The target is the HicB-like antitoxin of toxin-antitoxin system domain-containing protein from the Parcubacteria group, possibly a single domain of it.

Target sequence: MLSFVKVLNYTVKVHTAEEGGFWAEVPALPGCFTQGETIEEIAAMAKEAIECYIASLAKDGIRAPVEKKLKKQRSFFMPVEVRIRQFA

Starting minibinder, 77 residues: DLLERFQRQIRRALRRGDPREVARAAARIARQFEASARPLARHARRGGRQPEAKIRYRKNRDGRIIILVLILRMRPQ

The target's site combines a strand surface (W23, E25 and C32 to G36), a helical face running from E41 to D60, and loop residues including E18, E19, P30, G31 and E37. The binder meets it with helix 1 and two strands. All structures and binding effects here come from computation, not measurement.

Each variant is built on the best design so far, the incumbent, and compared with it. Edited residues belong to the binder, and the partners they touch belong to the target.

## Variant 1

K54Y replaces a strand 1 lysine that hydrogen-bonds to S56 and salt-bridges D60. R64L replaces a loop arginine that rests on Q35 and pairs with E37. The variant ranks far worse, with no reliable bound model. Losing two positive charges that face acidic residues is a plausible cause.

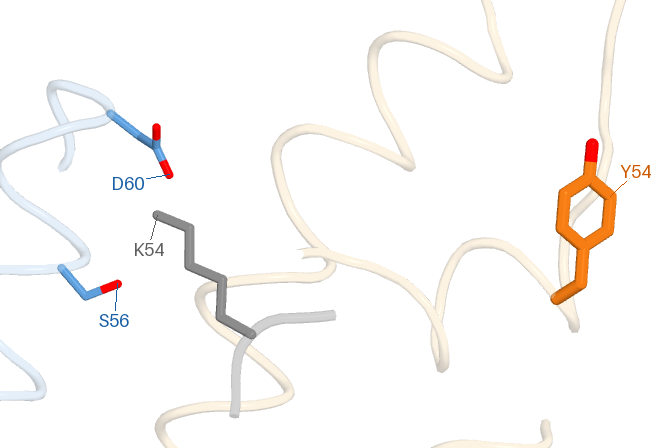
K54Y overlaid on the incumbent's pose near target S56 and D60, with the old side chain gray, the new one orange and target residues blue. The close-ups each come from a single predicted structure, whose polar contacts are dashed; the description keeps to bonds found in a majority of the models.

## Variant 2

L14F changes a helix 1 leucine lying against W23, F33 and Q35, while K54R changes the lysine facing S56 and D60. The pair is predicted to boost binding and becomes the incumbent. F14 keeps all three partners, and R54 keeps both while adding a hydrogen bond to the S56 backbone. A ring may suit the aromatic patch and arginine offers more donors, but the two contributions cannot be separated.

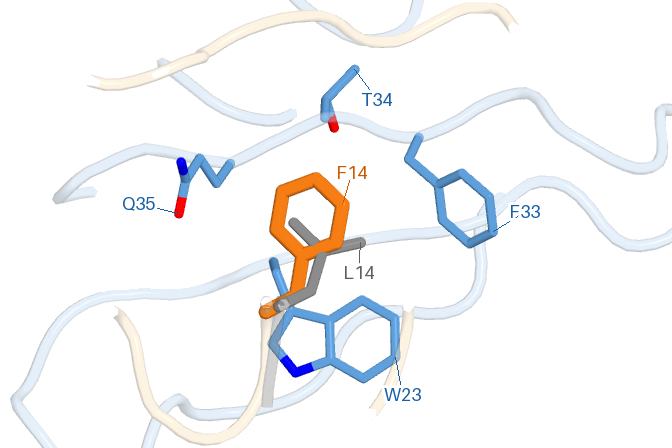
L14F with target W23, F33, T34 and Q35.

## Variant 3

R11Y alters a helix 1 arginine that lies on W23 and salt-bridges E25. R56L alters a strand 1 contact with C52, and I67V shortens a strand 2 residue touching M45, E48 and A49. Together they rank far worse, and the binder finds no convincing placement. The lost E25 pairing is one suspect among the three changes.

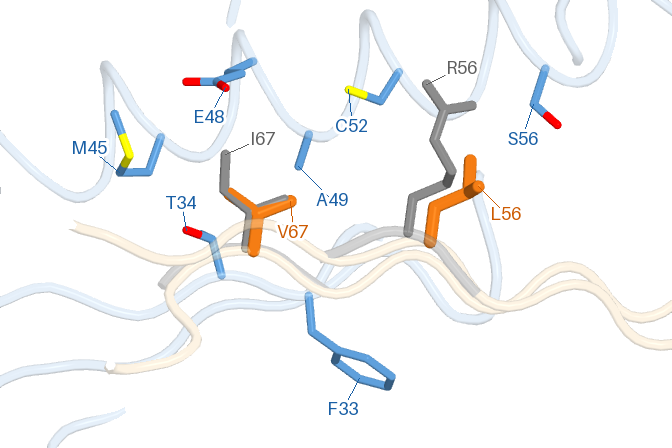
I67V and R56L with target M45, E48, A49 and C52.

## Variant 4

R11Y again replaces the partner of W23 and E25, now with L70Y in strand 2, where the backbone hydrogen-bonds to G31. Predicted binding diminishes sharply, leaving no trustworthy pose. Tyrosine cannot supply the charge that complements E25, though extra bulk at 70 could also matter.

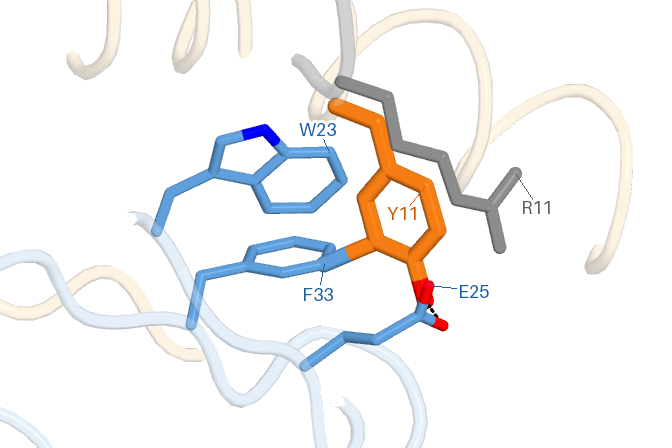
R11Y with target W23, E25 and F33.

## Variant 5

R54L replaces the arginine bonded to S56 and D60, and I71T replaces a strand 2 isoleucine nestled against Y53 and L57. This variant ranks worse. L54 only grazes S56, and T71 holds no lasting contact. Both a polar anchor and a hydrophobic patch on the target helix are lost, and either could account for the decline.

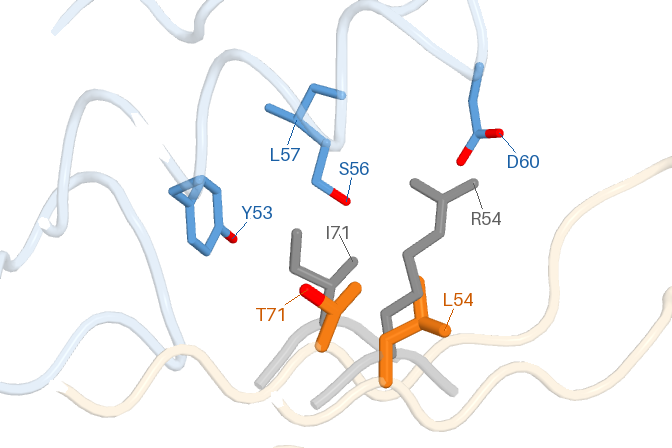
I71T and R54L with target Y53, S56, L57 and D60.

## Variant 6

D18T edits a loop aspartate with no stable partner. I66T edits a strand 2 isoleucine that touches M45 and pairs its backbone with Q35. The result ranks better and takes over as incumbent.

T18 now rests on E19 and T66 on Q35. The pose shifts too: binder R56 gains a salt bridge with target E48, and binder L70 pairs with F33 instead of G31. Removing a negative charge near the acidic target loop may help, but the shift makes credit hard to assign.

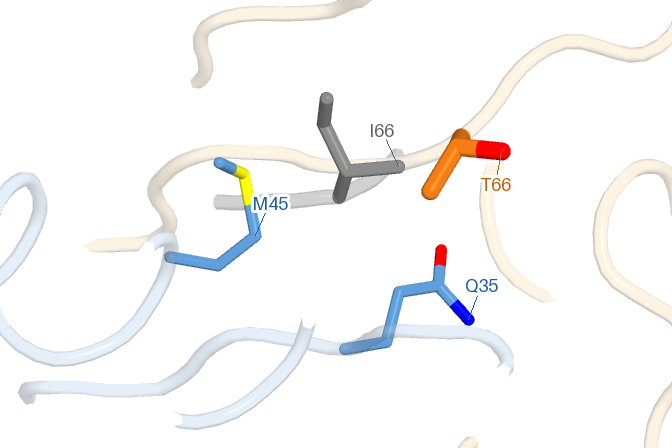
I66T with target Q35 and M45.

## Variant 7

F14N changes the ring on W23, F33 and Q35. R15Y changes a helix 1 residue that touches E18 and bonds to its backbone, and L72Q changes a strand 2 residue backbone-paired with G31. The trio is predicted to diminish binding greatly, and no dependable complex emerges. A small, polar asparagine probably covers the aromatic patch poorly, although it is not tested alone.

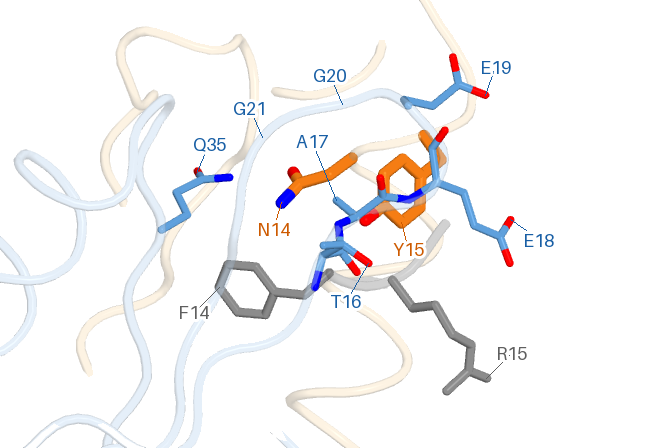
F14N and R15Y overlaid on the incumbent's pose, with target A17, E18, E19 and Q35.

## Variant 8

R11Y, at the W23 and E25 contact, comes with I71Q, whose isoleucine now lies against C52 and Y53. The design ranks far worse and has no credible pose. All three variants carrying R11Y behave this way, which points toward a need for arginine. Glutamine may also be too polar for the pocket around position 71.

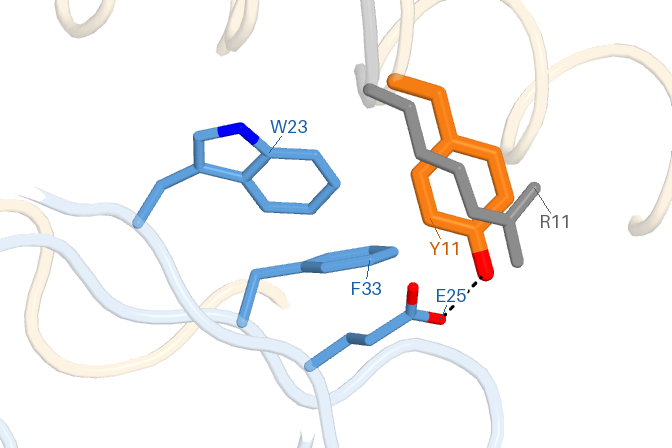
R11Y with target W23, E25 and F33.

## Variant 9

R54K swaps an arginine that, since the shift, sits near the like-charged K59. R73V swaps a strand 2 arginine that lies along Y53 and L57, hydrogen-bonds to S56 and salt-bridges D60. Predicted binding diminishes. K54 merely brushes C52 and S56, and V73 hardly reaches the helix. Position 73 is the likelier cause, since valine offers neither arginine's length nor its charge.

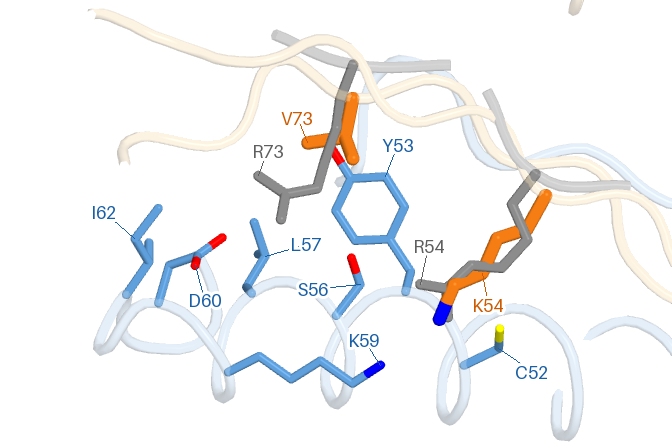
R73V and R54K with target Y53, S56, L57, K59 and D60.

## Variant 10

F14H exchanges the ring on W23, F33 and Q35. L68I exchanges a strand 2 leucine that touches M45 and bonds to T34 through its backbone. The pair ranks far worse, with the binder's position left uncertain. Histidine may be too polar for the patch, or isoleucine's branching may disturb the fit between strands.

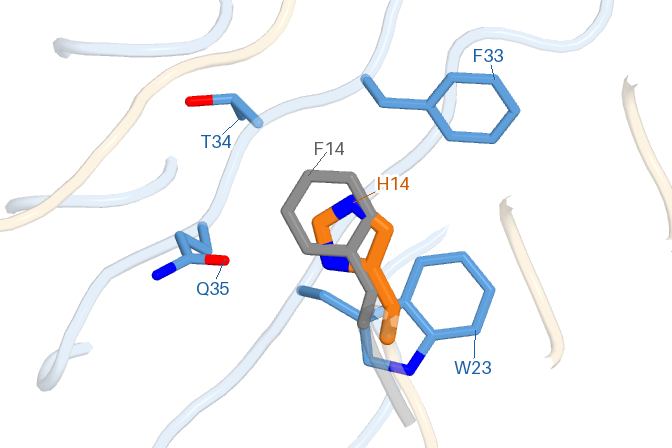
F14H with target W23, F33, T34 and Q35.

## Variant 11

R15Y revisits the E18 contact, and R56H replaces the arginine paired with E48. A large drop in binding is predicted. Y15 preserves both interactions with E18, whereas H56 gives up the salt bridge and settles against C52. That lost pairing may contribute, but the contacts do not fully explain so large an effect.

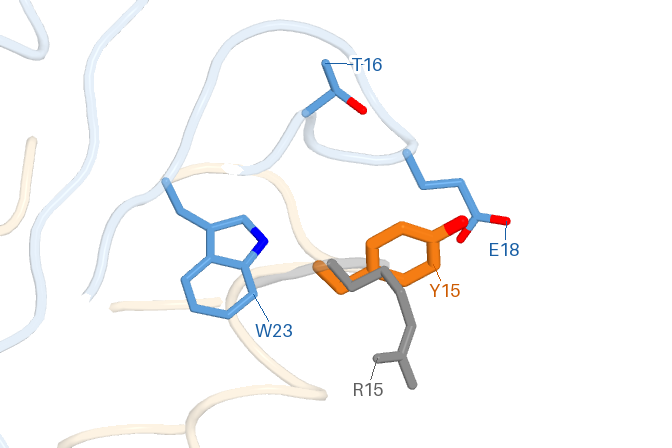
R15Y with target T16, E18 and W23.

## Variant 12

R16D changes a helix 1 arginine that skims E18 and E19. L70F changes a leucine that rests on F33 and pairs with its backbone. The variant ranks worse. F70 retains those contacts, but D16 brings a negative charge close to E18, and binder R15 stops packing there. Repulsion from the acidic loop is the likely reason.

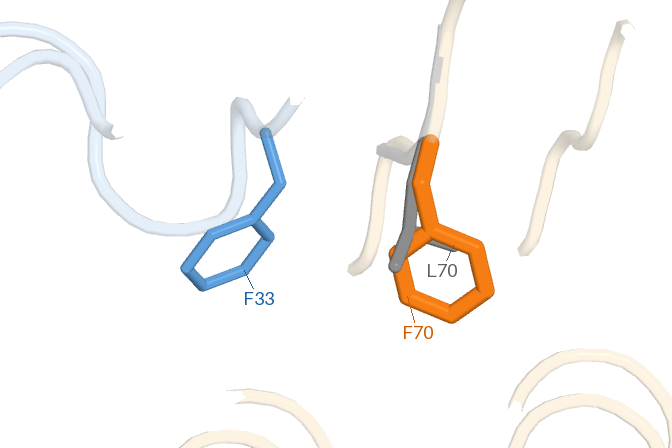
L70F with target F33.

## Variant 13

R11M replaces the partner of W23 and E25, T18R the threonine on E19, and L72Y the leucine backbone-paired with G31. This combination ranks far worse and yields no well-defined complex. Methionine keeps much of arginine's length without its charge, so the result fits a need for the E25 salt bridge, though the two bulkier edits confound it.

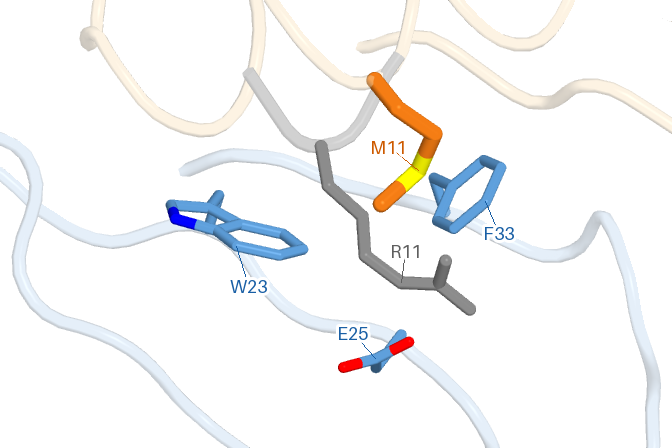
R11M with target W23, E25 and F33.

## Variant 14

R15A shortens the residue on E18, and R16T the one skimming E18 and E19. I67A shortens a residue that now touches Q35 and bonds to it through the backbone. The three are predicted to boost binding greatly, and all carry forward in the new incumbent.

A15 keeps the backbone bond to E18 and meets W23, T16 stays peripheral, and A67 touches M45. Binder Q7 gains a hydrogen bond to G31, and binder V22 reaches Q35, although F14 leaves F33. Smaller side chains may let the binder seat more snugly, but no single edit can be credited.

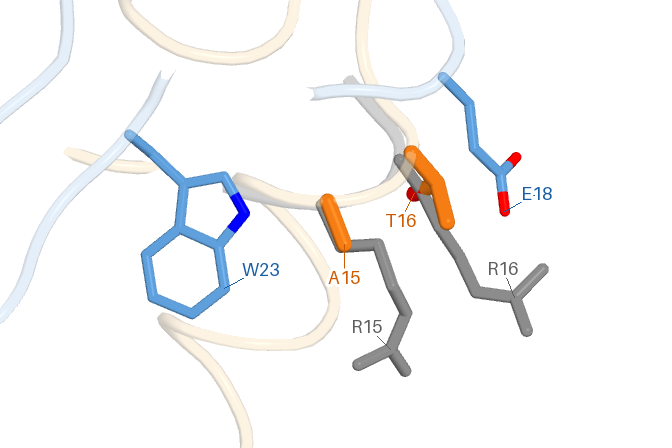
R15A and R16T with target E18 and W23.

## Variant 15

P19G edits a helix 2 proline with no regular target contact. L70K and L72M edit the leucines whose backbones pair with F33 and G31. The design ranks far worse, without a reliable binding mode. Lysine may sit badly in the paired strand, and glycine may loosen the start of helix 2.

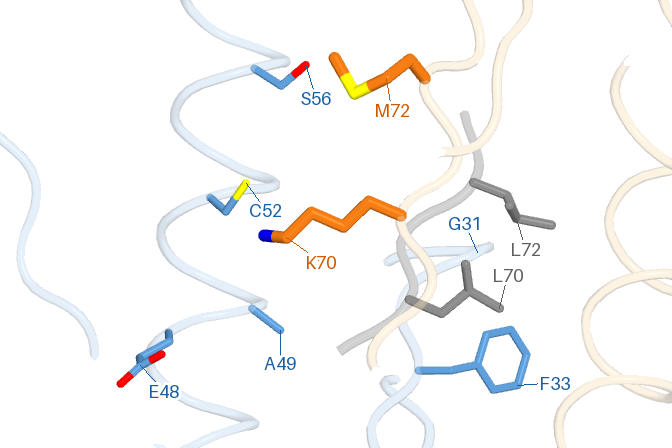
L70K and L72M overlaid on the incumbent's pose, with target G31, F33, A49 and C52.

## Variant 16

F14P replaces the ring on W23 and Q35, G17L a loop glycine at the edge of E19, and R73I the arginine spanning Y53, S56, L57 and D60. Predicted binding diminishes steeply, and the modelled placement is unreliable. Proline probably disrupts helix 1, while isoleucine, like valine before it, cannot pair with D60.

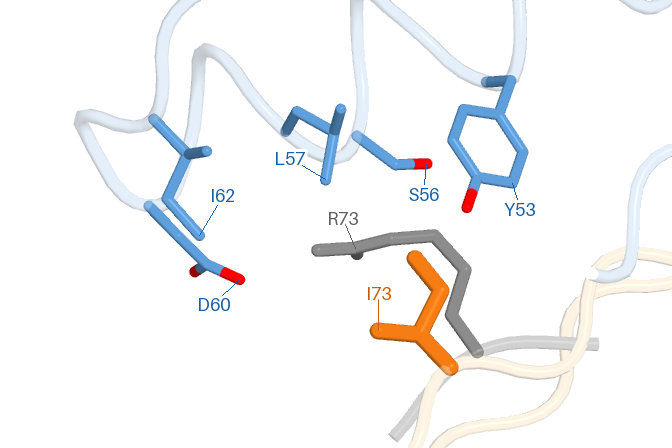
R73I with target Y53, S56, L57, D60 and I62.

## Variant 17

L3V trims a helix 1 leucine on P30, and V69I enlarges a strand 2 valine on M45 and A49. The variant ranks about the same, so the incumbent stays. V3 still touches P30, and I69 additionally reaches E48. Both sites seem to tolerate modest hydrophobic swaps, unless opposite effects cancel.

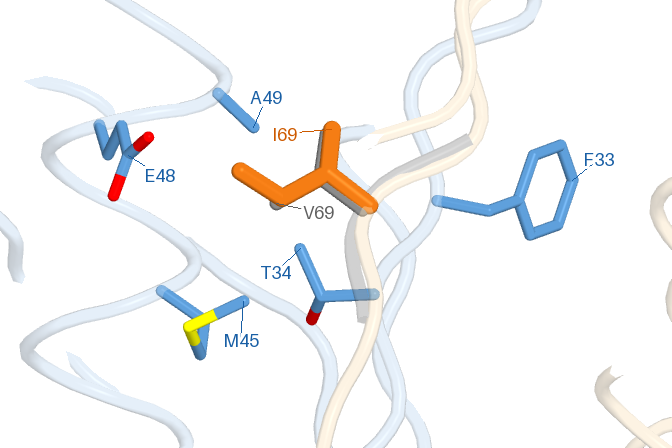
V69I with target M45, E48 and A49.

## The final design

Variant 14 is the overall best, ranking far better than the start with a confidently predicted interface. It carries L14F, R15A, R16T, D18T, K54R, I66T and I67A.

Final sequence: DLLERFQRQIRRAFATGTPREVARAAARIARQFEASARPLARHARRGGRQPEARIRYRKNRDGRITALVLILRMRPQ

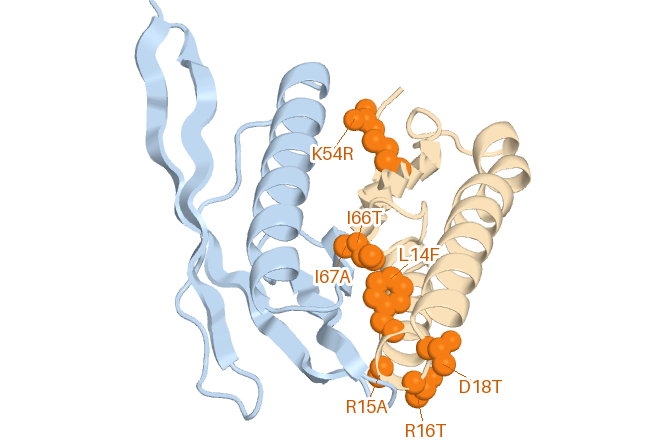
The whole final complex, with the target pale blue, the binder pale orange and side chains that differ from the start as orange spheres.

## What this target wants

The predictions favor a binder strand that pairs with the target's, using the backbones of L68, L70 and L72 against Q35, F33 and G31. Along that strand, binder A67, V69 and I71 present small to medium hydrophobic groups to target M45, A49, C52 and Y53. On binder helix 1, the preferred arrangement is a hydrophobic residue at 14, best as phenylalanine, on target W23, with small residues at 15 and 16.

The favored designs also answer the target's acids with arginines: binder R11 for E25, R64 for E37, and R73 for D60, with R73 also covering Y53, S56 and L57. The predictions argue against removing those charges, placing an acid near target E18, or putting polar residues at binder positions 14 and 71. Because every variant combines edits, these preferences remain inferences.